The target is a PH domain-containing protein from Pteriomorphia, a group of bivalves, and the sequence here may be just one domain of it. The site is a loop bearing two adjacent phenylalanines, together with nearby strands rich in lysine, arginine and glutamine.

Target sequence: MAASLFTKEGDGMIVKAGWIFRQKAFFRKWKKSWIVVCSGGPVRVFKNKNASRPQKSYDLKMDCIVIKTGRQCQYLLPPNGIDSSALIEIVLTGDRAIKLCANDSETARMWTSALMKAQSGKDLPTPRWERRNLNKEEVLNLEYRSCWYACCRNNQVDDF

Starting design, a helical minibinder of 73 residues: PPFSALHEAILRGEVNPDLYDKYMAFIREKARQGKSTPDDIVEASREFAVQRGYDDDEIEEMLKTIREILAIN

Modelled complex:
Amino acid sequence: MAASLFTKEGDGMIVKAGWIFRQKAFFRKWKKSWIVVCSGGPVRVFKNKNASRPQKSYDLKMDCIVIKTGRQCQYLLPPNGIDSSALIEIVLTGDRAIKLCANDSETARMWTSALMKAQSGKDLPTPRWERRNLNKEEVLNLEYRSCWYACCRNNQVDDF
Amino acid sequence: PPFSALHEAILRGEVNPDLYDKYMAFIREKARQGKSTPDDIVEASREFAVQRGYDDDEIEEMLKTIREILAIN
Repeated sequence: MAASLFTKEGDGMIVKAGWIFRQKAFFRKWKKSWIVVCSGGPVRVFKNKNASRPQKSYDLKMDCIVIKTGRQCQYLLPPNGIDSSALIEIVLTGDRAIKLCANDSETARMWTSALMKAQSGKDLPTPRWERRNLNKEEVLNLEYRSCWYACCRNNQVDDF
Repeated sequence: PPFSALHEAILRGEVNPDLYDKYMAFIREKARQGKSTPDDIVEASREFAVQRGYDDDEIEEMLKTIREILAIN
């Protein structure tokens, strides 16, 4: 829960969170990481969903060149027992990449959709307002929208 | 010999190919400086990882695997 609650101003909303295979940087080993994707661009990697701080943070809005999927991920081999259609490779500036593999192609498509939202980098502005300038109806709508965003986040959180 | 074990790991495709030439060039330069024992290779690998901005947990895992490849603790 701590990892799924780690957000900063300007991140937008969490559009996907869950366990996914991530290939290590030096060795081609696959290990599951808890990854949180935010609509404003951030992709954060945690050791587990209870970690208070990310191991690594990326900004797909600023640094993502292309998101490759399936057969586009040339020279990547998935973990044993998983089809290559579940591969995702995020090519970043500076000769960097994030190499991922979902459990199946359907889950990979959900991750890809979320990653494309982060690449577009649309974040929700943090409201900067004084309550004295809003009527009761406006305050209620703001509170309902905040509740709606929390419900949408929870519906997209993947828990293994 | 330690270089032989690293070479075998590369031949098995265990090291990411994006890094192969850069890492081996780094290790060969350390060897040219007289730093070629298994412990020297581990320390050079640490330096390589630090220069590339790996986090501490990833460095620890990487070095554990390299020590296993080199048959040292």

All structures, and all effects on binding, are computed rather than measured. Each step makes one or two replacements in the parent, the best binder so far, and only improvements are carried forward.

## Step 1: Position 14

Glutamate 14 to arginine changes a first-helix residue whose backbone hydrogen-bonds to that of target Arg28. The predicted verdict is a gain, making this the parent. Arg14 keeps the bond and also rests against target Phe27, so its long side chain probably helps cover the ring.

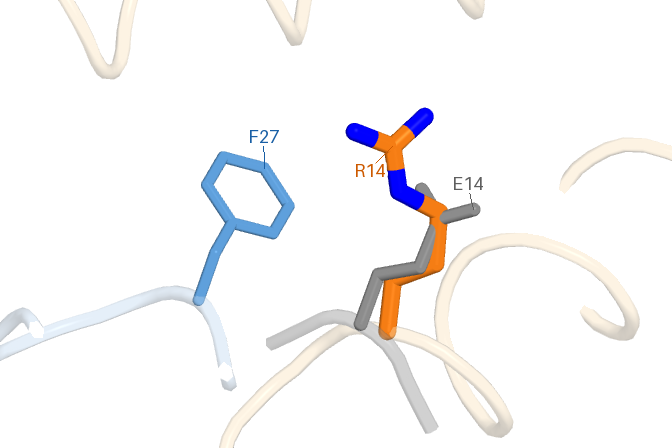
Glutamate 14 to arginine beside target Phe27, with the old side chain gray, the new one orange and the target blue. In every panel, a dashed line is a polar contact in that particular model; a bond that most other predictions lack is treated as absent in the text.

## Step 2: Positions 16 and 22

Asparagine 16 to tryptophan comes with lysine 22 to histidine. Asn16, in a binder loop, hydrogen-bonds along the target backbone from Lys24 to Phe27, while second-helix Lys22 pairs with target Asp95. By the model's reckoning, this variant binds more weakly than the parent. Trp16 touches several target residues but keeps only some of those bonds, and His22 loses the salt bridge. Either could be responsible.

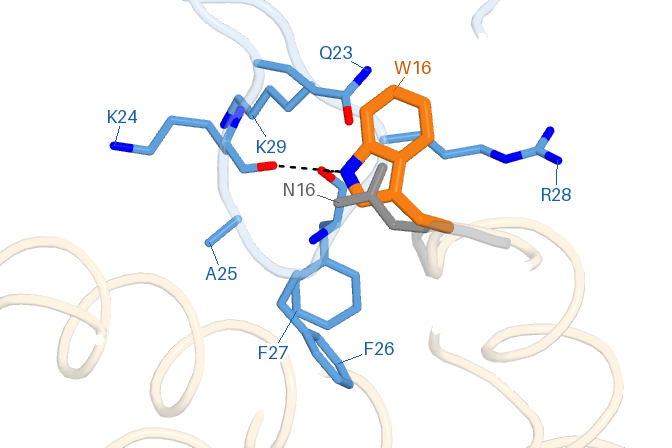
Asparagine 16 to tryptophan, with target Gln23 through Lys29.

## Step 3: Position 19

Leucine 19 to lysine alters a second-helix contact with target Phe26. Affinity is expected to roughly match the parent's, so Leu19 stays. Lys19 still touches the ring, perhaps using its hydrocarbon stem as a stand-in for leucine.

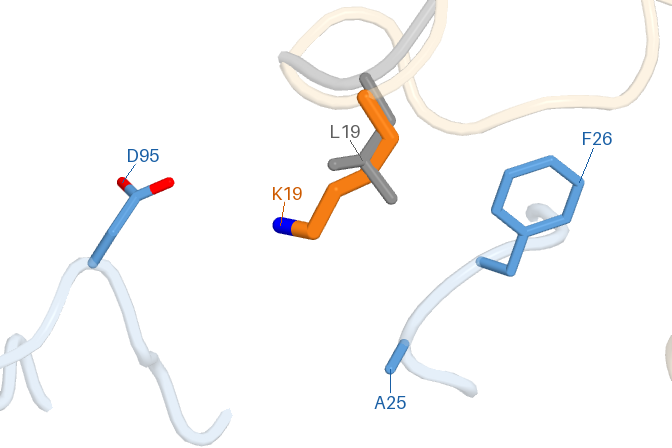
Leucine 19 to lysine, with target Ala25, Phe26 and Asp95.

## Step 4: Positions 18 and 22

Aspartate 18 to leucine and lysine 22 to histidine replace the second-helix partners of target Lys99 and Asp95, respectively. The modelled interface binds worse. Neither new residue holds a steady contact, suggesting that at least one of these salt bridges helps this parent.

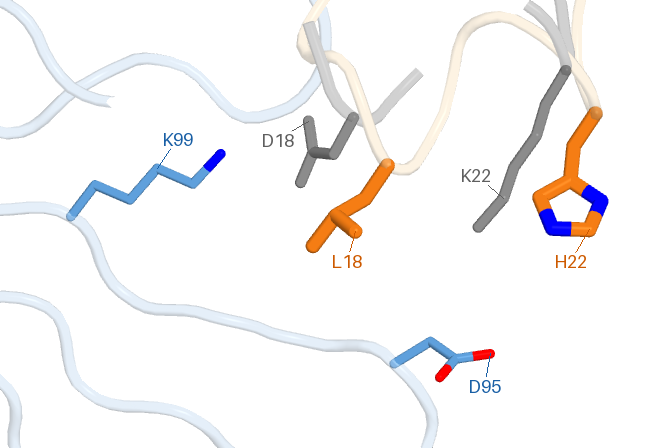
Aspartate 18 to leucine and lysine 22 to histidine, with target Asp95 and Lys99.

## Step 5: Positions 16 and 58

Asparagine 16 to glutamate revisits the residue bonded along the target loop, while glutamate 58 to arginine changes a fourth-helix contact with target Lys24 and Ala25. Predicted binding is far worse. Glu16 only grazes target Arg28, and Arg58 sits near the like charge of target Arg22. Lost hydrogen bonds and repulsion may both contribute.

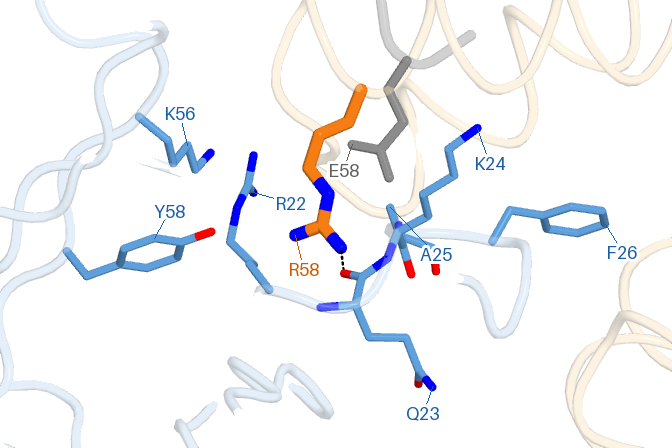
Glutamate 58 to arginine, with target residues including Arg22, Lys24 and Ala25.

## Step 6: Positions 54 and 62

Tyrosine 54 to lysine accompanies methionine 62 to valine. The loop tyrosine lies against target Ala25 and Phe26, the fourth-helix methionine against both phenylalanines. The computed verdict is a loss. Val62 still reaches both rings, but Lys54 has no steady partner and binder Ile69 leaves target Phe27. Thinner hydrophobic cover is a plausible cause.

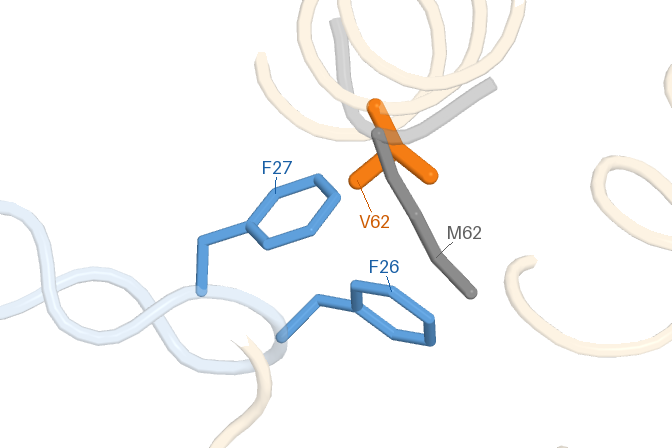
Methionine 62 to valine, with target Phe26 and Phe27.

## Step 7: Position 18

Aspartate 18 to glutamate lengthens the acid paired with target Lys99. The model rates it about as good a binder as the parent, which stays. Glu18 makes the same salt bridge, so either length seems to fit.

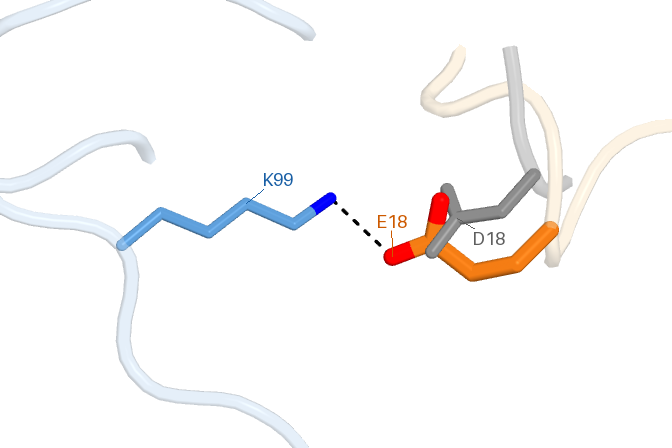
Aspartate 18 to glutamate, with target Lys99.

## Step 8: Positions 16 and 17

Asparagine 16 to glutamine is paired with proline 17 to valine. Asn16 bonds to the target loop's backbone, and Pro17 starts the second helix against target Arg28. Affinity is predicted to rise, and both replacements enter the parent.

Gln16 keeps some backbone bonds and adds hydrogen bonds to target Gln23 and Lys99. Val17 only brushes target Arg28, which gains a bond to the backbone of binder Val15. A longer amide may reach further while still donating hydrogen bonds, as glutamate cannot, but the two replacements' effects are not separable.

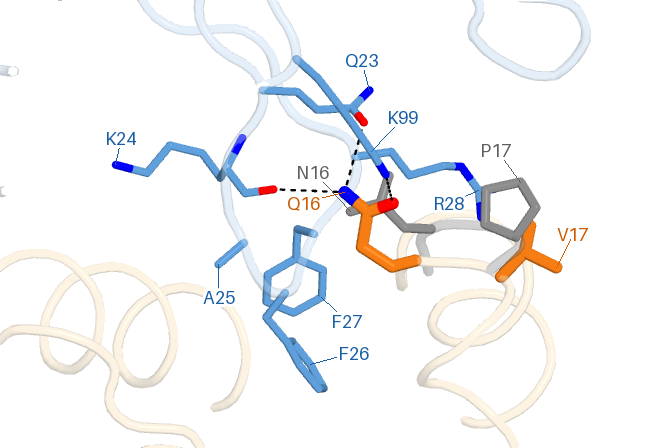
Asparagine 16 to glutamine and proline 17 to valine, with target Gln23 through Arg28 and Lys99.

## Step 9: Position 18 again

Aspartate 18 to glutamate returns in a parent where Asp18 has no steady target contact. The modelled interface binds much the same, and Asp18 stays. Glu18 restores the bridge to target Lys99, which apparently adds little here.

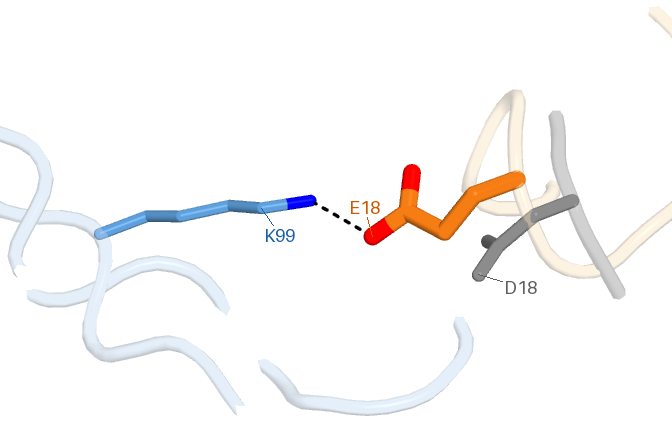
Aspartate 18 to glutamate in the updated parent, with target Lys99.

## Step 10: Position 57

Aspartate 57 to isoleucine replaces a fourth-helix residue that hydrogen-bonds to target Gln55. Computed binding is better, and Ile57 is kept. It packs against that glutamine while binder Asp55 takes over the hydrogen bond, and binder Gln16 gains contacts with target Phe27. The benefit may come from adding packing without giving up the polar contact.

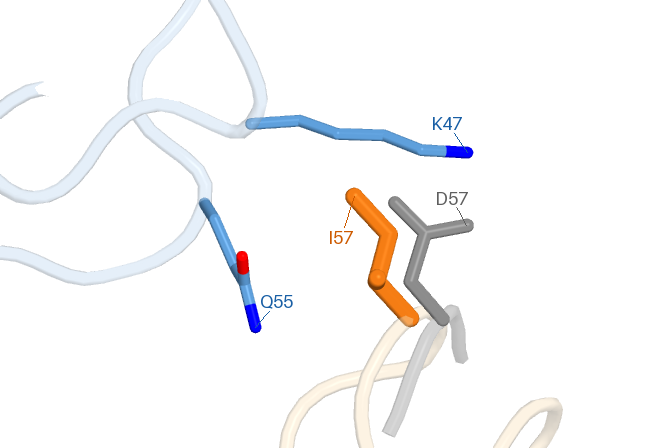
Aspartate 57 to isoleucine, with target Lys47 and Gln55.

## Step 11: Positions 55 and 58

Aspartate 55 to lysine and glutamate 58 to lysine reverse two charges. Loop residue Asp55 bonds to target Gln55, and Glu58 now forms salt bridges with target Arg22 and Lys24. The predicted verdict is a large loss. The variant cannot be placed reliably on the target, so its contacts are unknown, though repulsion from this basic surface is a likely cause.

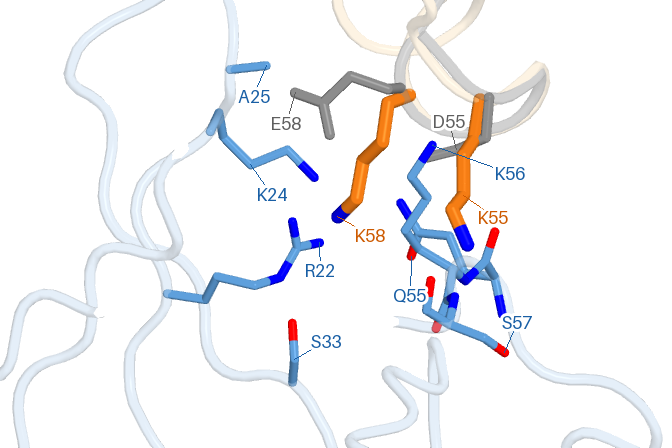
Aspartate 55 to lysine and glutamate 58 to lysine, laid onto the parent's pose near target Arg22, Lys24, Gln55 and Lys56.

## Step 12: Position 66

Isoleucine 66 to leucine shifts a branch in a fourth-helix side chain touching target Phe27. The model finds a far weaker binder. Leu66 still meets the ring, while elsewhere binder Gly13 and Gln16 lose hydrogen bonds and two salt bridges appear. Altered shape may disturb the fit, but the contacts do not clearly explain so large a drop.

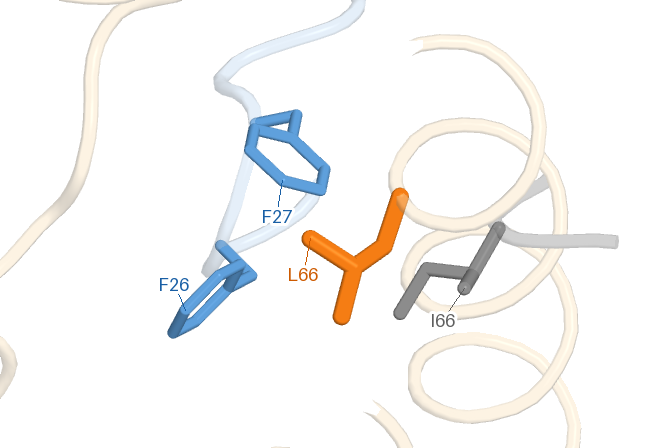
Isoleucine 66 to leucine, with target Phe26 and Phe27.

## Step 13: Position 54

Tyrosine 54 to asparagine puts a small amide where a ring meets target Ala25 and Phe26. Affinity is expected to fall. Asn54 touches only the alanine, and several hydrogen bonds shift elsewhere. As with lysine here, lost cover for target Phe26 may be the cost.

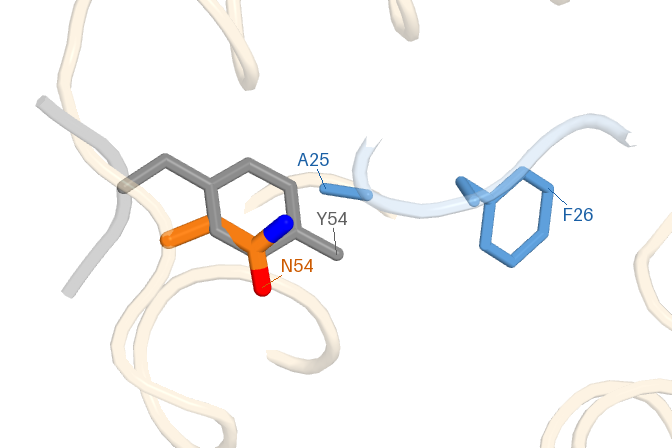
Tyrosine 54 to asparagine, with target Ala25 and Phe26.

## Step 14: Position 11

Leucine 11 to glutamine changes a first-helix residue now resting on target Phe27. The modelled interface binds far worse. Gln11 makes no lasting contact, and binder Glu58 trades its bridge with target Arg22 for one with Lys56. A polar group probably suits this hydrophobic spot poorly.

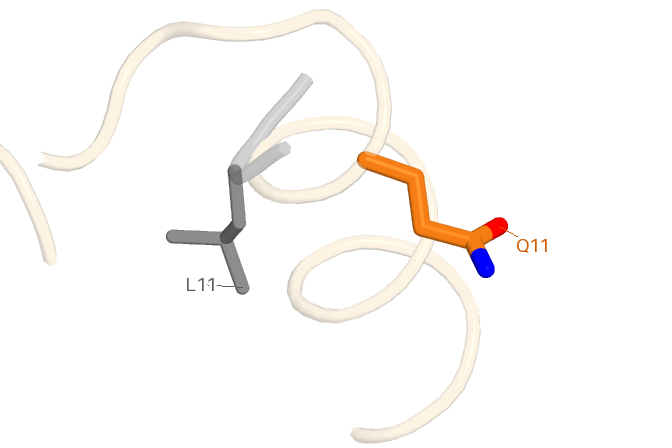
Leucine 11 to glutamine, with the parent laid onto the new pose and no target residue near enough to draw.

## Step 15: Position 69

Isoleucine 69 to proline changes another fourth-helix neighbor of target Phe27. Predicted binding is much worse. Pro69 loses that contact and, lacking a backbone amide hydrogen, may also disrupt the helix.

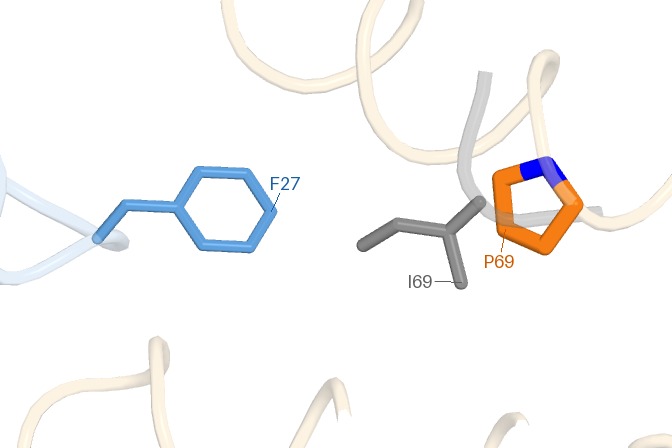
Isoleucine 69 to proline, with target Phe27.

## Step 16: Position 65

Threonine 65 to leucine enlarges a fourth-helix side chain against target Phe27. The computed verdict is a loss. Leu65 retains the contact, but amid other shifts, binder Gln16 loses its bond to target Gln23 and binder Ile57 leaves target Gln55. The added bulk may nudge the binder out of position.

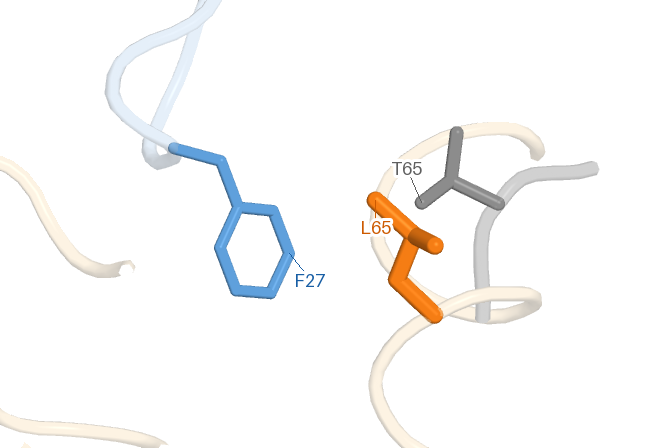
Threonine 65 to leucine, with target Phe27.

## What this target wants

The best design is the one from step 10, carrying Arg14, Gln16, Val17 and Ile57. It is predicted to bind far better than the start, with a confidently modelled interface.

Final sequence: PPFSALHEAILRGRVQVDLYDKYMAFIREKARQGKSTPDDIVEASREFAVQRGYDDIEIEEMLKTIREILAIN

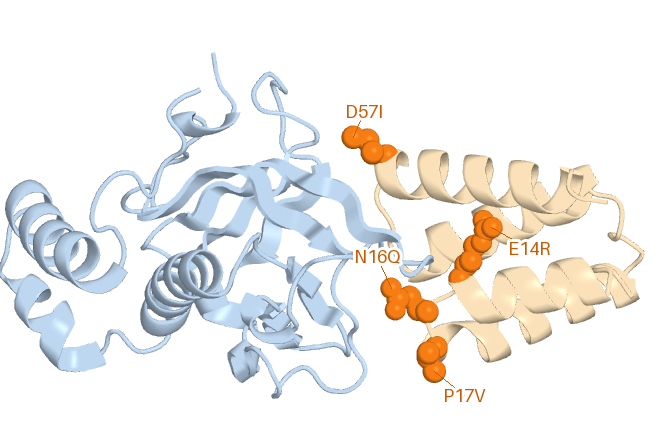
The final complex, with the target pale blue, the binder pale orange and side chains that differ from the start as orange spheres.

The predictions favor close, largely hydrophobic cover for the target's two phenylalanines. Binder Leu19, Tyr23, Phe48, Tyr54 and Met62 surround target Phe26. Binder Leu11, Arg14, Thr65, Ile66 and Ile69 surround target Phe27, and binder Val15 touches both. Shape seems to matter too, since leucine is disfavored at both 65 and 66.

Around that core, they favor an amide at binder position 16 to bond with the target loop, best as glutamine alongside Val17. They also favor isoleucine at 57 and acids at 55 and 58 facing the basic site, while tolerating glutamate at 18 and lysine at 19. They argue against the polar replacements at 11 and 54, proline at 69, and combinations that put positive charge at 55 or 58.